Scientist: The target is a GCN5 family acetyltransferase from Actinomycetes: MNELGEILRGAATGAFPAVDGGWERIPMWRDGVEGVVAFTGHAFLAVGADASDADIDALGADGFGGASNPRLVSALAGRGWIDALDLVLVARGAGGEPALQPRSDLRNHPRAEHATSVRSEVRTFGYAAHDDHTLVTLSSGLAGLPEIGIETDPAHAHSGTEVVRRALTLVPEGEVVVAACAPGNARAVRAFLGAGFEPVASVQLWRPDRA

The starting design is a 71-residue minibinder: GIDPKELKKWLKDDLETLKEFPKLKEDAKEFDKILDKLDINSPTYADDILEKIKGLPQSMKHIVESYIKFN

The predicted pose of the binder on its target:
Amino acid sequence: MNELGEILRGAATGAFPAVDGGWERIPMWRDGVEGVVAFTGHAFLAVGADASDADIDALGADGFGGASNPRLVSALAGRGWIDALDLVLVARGAGGEPALQPRSDLRNHPRAEHATSVRSEVRTFGYAAHDDHTLVTLSSGLAGLPEIGIETDPAHAHSGTEVVRRALTLVPEGEVVVAACAPGNARAVRAFLGAGFEPVASVQLWRPDRA
Amino acid sequence: GIDPKELKKWLKDDLETLKEFPKLKEDAKEFDKILDKLDINSPTYADDILEKIKGLPQSMKHIVESYIKFN
Repeated sequence: MNELGEILRGAATGAFPAVDGGWERIPMWRDGVEGVVAFTGHAFLAVGADASDADIDALGADGFGGASNPRLVSALAGRGWIDALDLVLVARGAGGEPALQPRSDLRNHPRAEHATSVRSEVRTFGYAAHDDHTLVTLSSGLAGLPEIGIETDPAHAHSGTEVVRRALTLVPEGEVVVAACAPGNARAVRAFLGAGFEPVASVQLWRPDRA
Repeated sequence: GIDPKELKKWLKDDLETLKEFPKLKEDAKEFDKILDKLDINSPTYADDILEKIKGLPQSMKHIVESYIKFN
């Protein structure tokens, strides 16, 4: 069990890390992907061993925003790729009869390709095969937990909240599931909140190129 | 927007740190030179920075974009 995974499961029940102003190193959950997950007052860094704890401290890491400091992220990413800062939300799977169907034909959609670049075991779901306006991704994501991504067309009939509710049927009942989206993406935030997700942290990922 | 004097100061401080990283050292030096040449009184100063550093790694743009989004 990944330590961050246990922490996220705890957050789903209202149990958060202690507010101590600290940070700690955690194992990377995906080869070649590093990141910071920040709770209020405590941060977790998944960073390769070539960056020492002393180097990370010297970059100003702490639990009050320092671990997300742009200087720190840029130094650790080096010449690599840096993903957007996202809000992390958690919910529990609904289980039951799947309310979306597999859509492996959508694996080349930009959202699915992005998911594959930072997550594992990405599967794609949607409505009927003729509907290319709604995509759900389900993956082994943050900390190895189930992670849902959604893509909807604003001009489309399906509400984002309904899409997320259907996506929760793909996750076993009671199992903690993660979603991430830009904090300024009000439509996505509202869709997740409407389906019972709760915000718990922030995340920023990068693929390092510093050696 | 952001106060250009504060933005420049913050960027200069960060670049001194980034010069200590071998993979970024030359990029940080180039960015530092760009900041010395740009007109801080330009009404589009932040955009001028982003345009001049387009050829540098995303890590240089990330710092600038992070400051203008949160200030």

Where do they meet?

Colleague: Mainly along a target helix and loop running from Pro70 toward Ile82. Binder Asp14 and Asp27 form salt bridges with target Arg71 and Arg79, while the binder's fourth helix lies against target Pro70, Val73, Ser74, Trp81 and Ile82. All structures and binding outcomes here are computer predictions, not measurements.

Scientist: With the start as our working design, what do D14Y and K23Q do?

Colleague: They are predicted to be very harmful. Binder Asp14 pairs with target Arg71, and binder Lys23 with target Asp209. Neutral replacements cannot keep those salt bridges, which may explain why no reliable pose emerges.

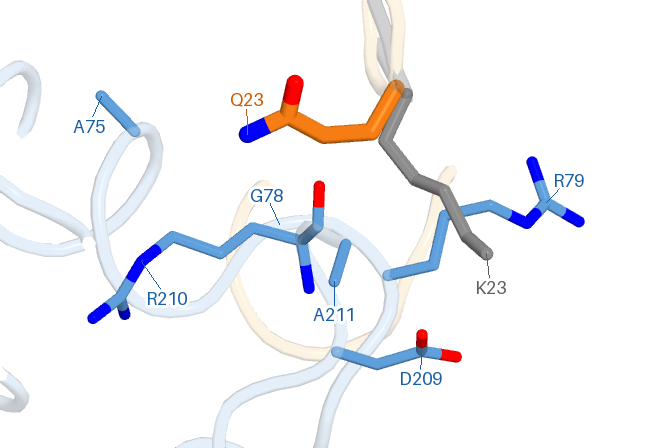
K23Q is overlaid on the earlier pose, with the old side chain gray, the new one orange, and target residues including Arg79, Asp209 and Arg210 blue. Throughout, dashed lines are the polar contacts of just the one model drawn; the text follows the consensus of the predictions, so the two can differ.

Scientist: What about L24T and S59Y?

Colleague: That candidate is a poorer predicted binder, with uncertain placement. Binder Leu24 rests on target Gly78, and binder Ser59 hydrogen-bonds to that glycine's backbone. Tyrosine may be too bulky for such a close approach.

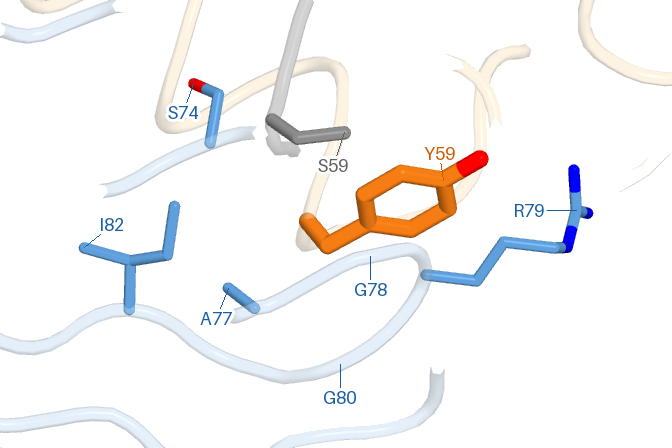
S59Y is overlaid on the earlier pose beside target Ser74 and Gly78.

Scientist: And K23E with Q58Y?

Colleague: The pair comes out behind in the prediction, without a dependable pose. Glutamate might repel target Asp209, the lysine's partner, while tyrosine could disturb the fit of binder Gln58 against target Trp81 and Ile82.

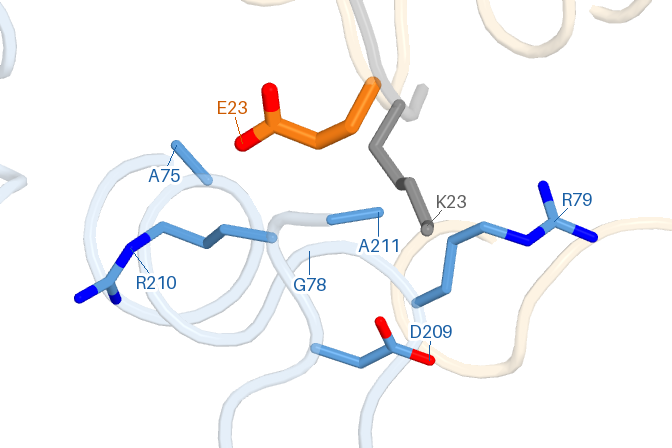
K23E is shown with target Arg79, Asp209 and Arg210.

Scientist: How do P57V and I63V fare?

Colleague: They are computed to be strongly unfavorable. Binder Pro57 touches target Arg79, and binder Ile63 covers target Pro70 and Ser74. The new arrangement is unclear, but losing proline may loosen the loop, and valine offers less packing surface than isoleucine.

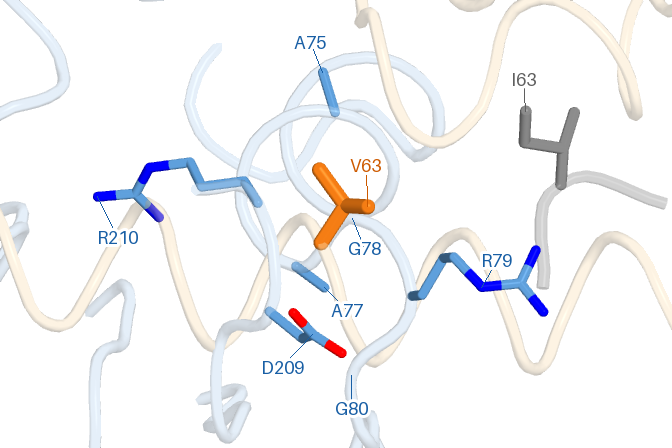
I63V is overlaid on the earlier pose, with target Ala75, Gly78 and Arg79 drawn.

Scientist: Suppose the changes are F21W and Q58W?

Colleague: The result is a much poorer predicted binder that cannot be placed reliably. Binder Phe21 sits on target Leu59 and Ala75, a hydrophobic patch. Tryptophan may be oversized there or in place of binder Gln58.

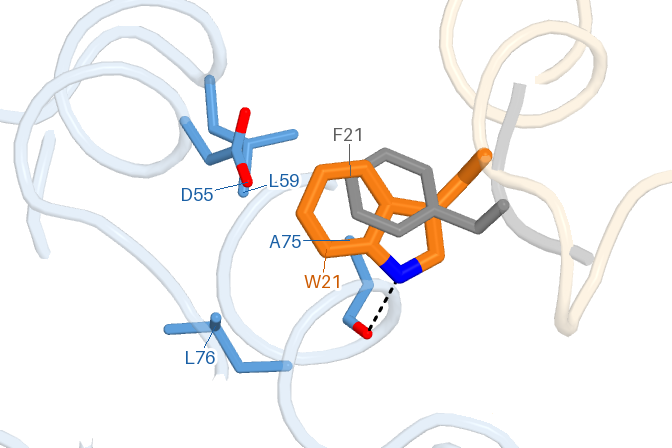
F21W appears with target Leu59 and Ala75.

Scientist: What of F21Y with P57E?

Colleague: This candidate falls far behind in the prediction, with no trustworthy pose. Tyrosine would bring a hydroxyl to that hydrophobic patch, and glutamate gives up the proline ring against target Arg79. Either could be costly.

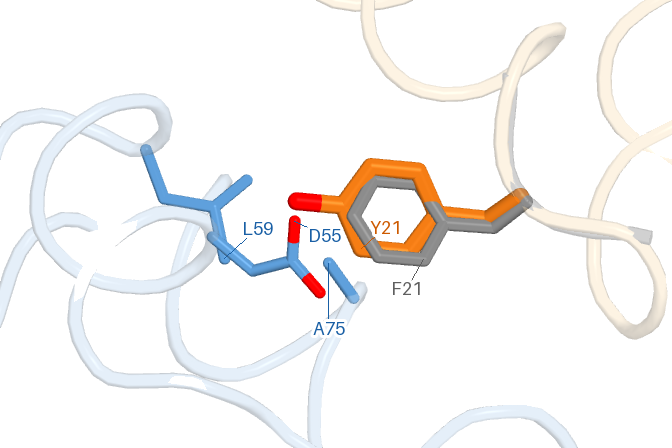
F21Y is overlaid on the earlier pose near target Asp55, Leu59 and Ala75.

Scientist: And L18W with P57W?

Colleague: Together they are predicted to be very harmful. Binder Leu18 meets target Ala75, and binder Pro57 meets target Arg79. Large rings might crowd both spots, though there is no convincing pose to check.

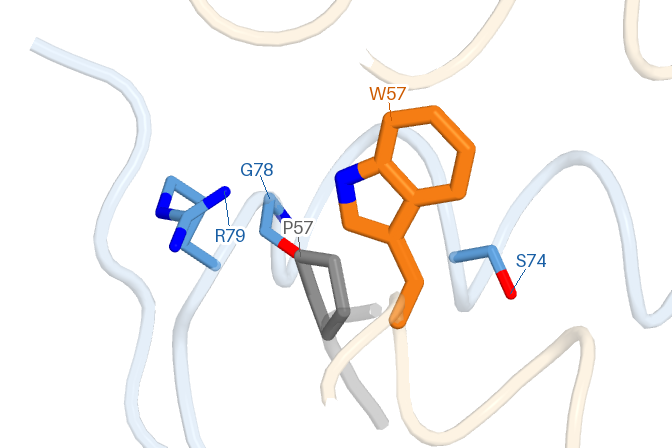
P57W is overlaid on the earlier pose beside target Gly78 and Arg79.

Scientist: What happens with D14W and P57Y?

Colleague: They are computed to be highly unfavorable, leaving the placement unresolved. Plausible costs are the salt bridge to target Arg71 and the proline's fit against target Arg79.

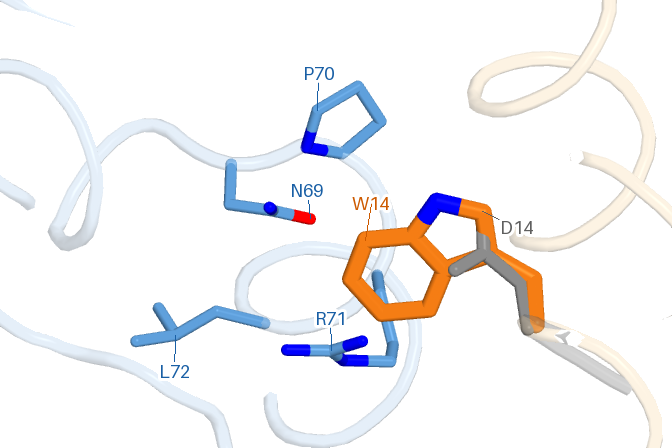
D14W is overlaid on the earlier pose near target Pro70 and Arg71.

Scientist: How about P57Q and I63F?

Colleague: They give a far poorer predicted binder, again without a settled pose. Phenylalanine may not fit where isoleucine meets target Pro70 and Ser74. These varied replacements of binder Pro57 suggest that its rigid ring matters, but each comes with another change.

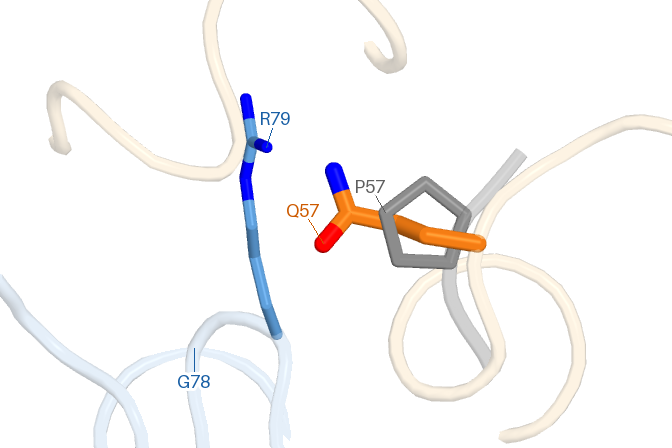
P57Q is shown with target Gly78 and Arg79.

Scientist: What do T17I and S66T do?

Colleague: They are predicted to be helpful, and this candidate becomes the working design. Binder residue 17 still touches target Arg71, and binder residue 66 still touches target Pro70. Both gain nonpolar surface, so either might improve the packing.

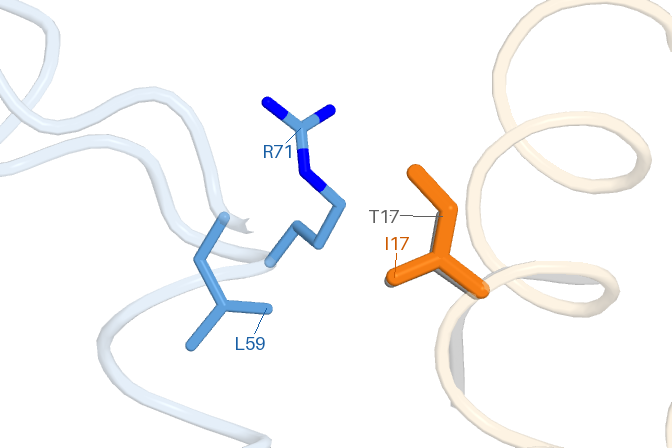
T17I appears with target Leu59 and Arg71.

Scientist: From there, what about I17V and H62E?

Colleague: The candidate comes out about level in the prediction, so the working design stays. Its pose differs, however. Binder Val17 lies on target Arg123 and Phe125 instead of Arg71. Binder Glu62 only grazes target Gln101, whereas the histidine covers target Pro70, Val73 and Ile82. A tie therefore doesn't show that the original site tolerates these changes.

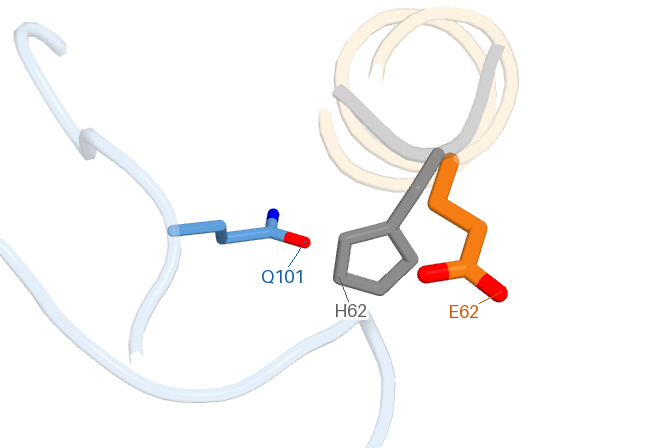
H62E is shown near target Gln101, with the old binder overlaid on the new pose.

Scientist: And K23N with Q58V?

Colleague: That pair is computed to be strongly unfavorable and yields no credible pose. Asparagine cannot keep the salt bridge to target Asp209. Valine's side chain cannot hydrogen-bond to the backbone of target Ile82 as glutamine's does, and may suit the helix less well.

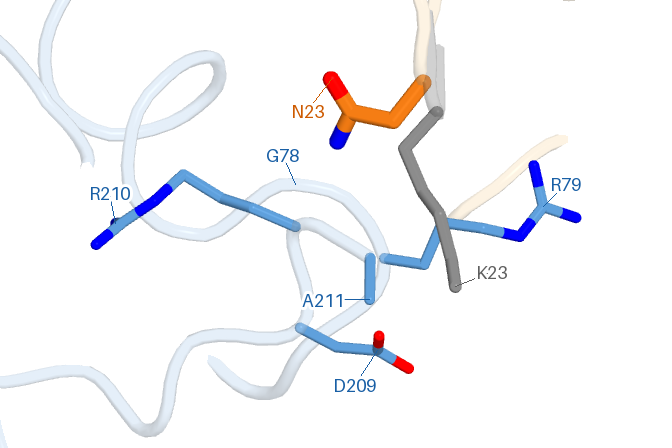
K23N is drawn with target Arg79, Asp209 and Arg210.

Scientist: How do I17T and K23A fare?

Colleague: They come out ahead in the prediction, and both enter the working design. Binder residue 17 returns to threonine, still against target Arg71. Binder Ala23 touches only target Arg210, giving up the lysine's contacts with target Arg79, Asp209 and Ala211. That salt bridge is thus dispensable. Removing a positive charge near two arginines might help, but glutamine, glutamate and asparagine remove it too. Their candidates may suffer from the accompanying changes, or alanine's small size may matter.

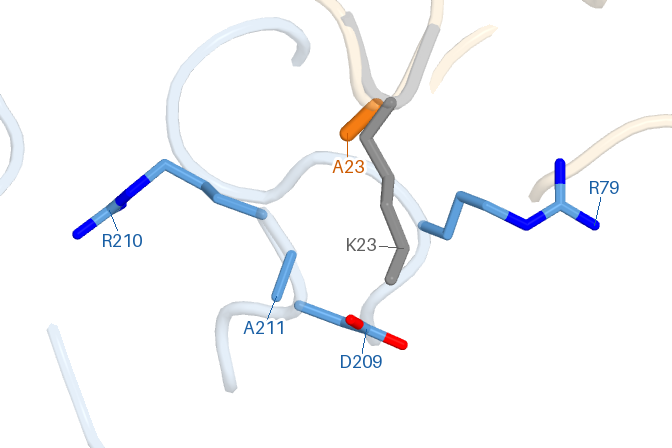
K23A is shown with target Arg79, Asp209, Arg210 and Ala211.

Scientist: What about I63L and Y67R?

Colleague: This is a better predicted binder and becomes the working design. Binder Leu63 keeps the contacts with target Pro70 and Ser74. Binder Arg67 rests on target Pro70 as the tyrosine does, but brings a like charge near target Arg71. The contacts don't explain the gain, though both new residues generally favor helices.

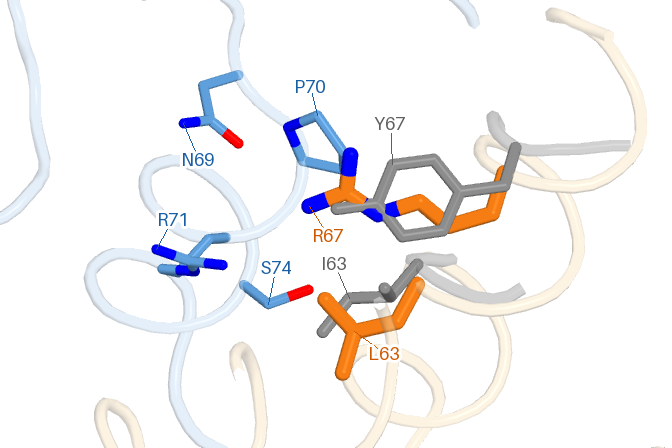
I63L and Y67R appear with target Pro70, Arg71 and Ser74.

Scientist: And D27N with Q58Y?

Colleague: They are predicted to be very harmful, so neither is kept. Binder Asn27 makes a hydrogen bond to target Arg79 in place of a salt bridge. Binder Tyr58 retains the contacts with target Trp81 and Ile82, and the backbone of binder Ala23 gains a hydrogen bond to target Arg79. However, binder Asp14 loses its packing against target Arg71, and binder His62 leaves target Pro70 and Val73. The lost charge pairing and looser fit may outweigh the new bond.

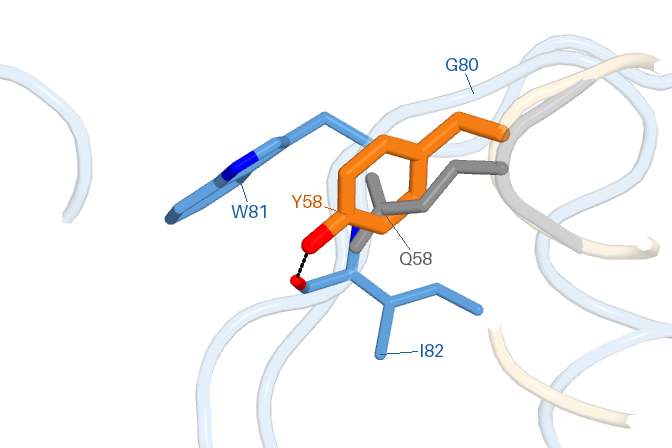
Q58Y is shown with target Gly80, Trp81 and Ile82.

Scientist: Which design is best overall?

Colleague: The one carrying K23A, I63L, S66T and Y67R, a far better predicted binder than the start, with a confidently modelled interface: GIDPKELKKWLKDDLETLKEFPALKEDAKEFDKILDKLDINSPTYADDILEKIKGLPQSMKHLVETRIKFN

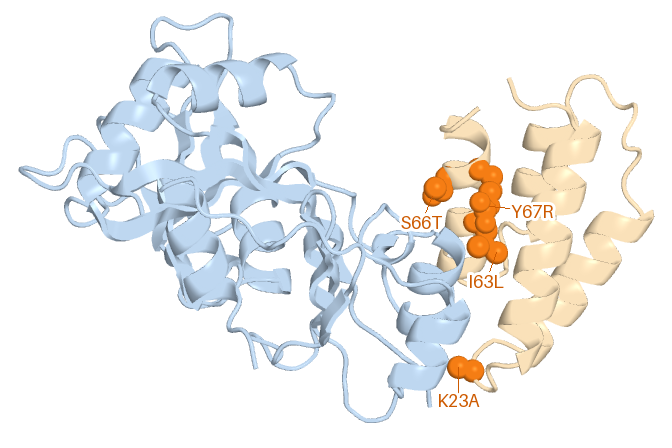
The whole final complex has the target pale blue, the binder pale orange, and side chains differing from the start as orange spheres.

Scientist: So what does this target want from a binder?

Colleague: The predictions favor acidic side chains at binder positions 14 and 27, facing target Arg71 and Arg79. They favor hydrophobic binder Leu18 and Phe21 over target Ala75, and binder His62, Leu63, Thr66 and Arg67 around target Pro70. Binder Leu24 and Pro57 fit against the target loop, polar binder Gln58 and Ser59 hydrogen-bond to target backbone, and a small alanine suffices at binder position 23.

Because the changes come in pairs, each individual preference is an inference. Still, the predictions argue against neutralizing those two aspartates, replacing the binder's Pro57 or Gln58, or putting larger aromatic side chains at its positions 18, 21, 59 and 63.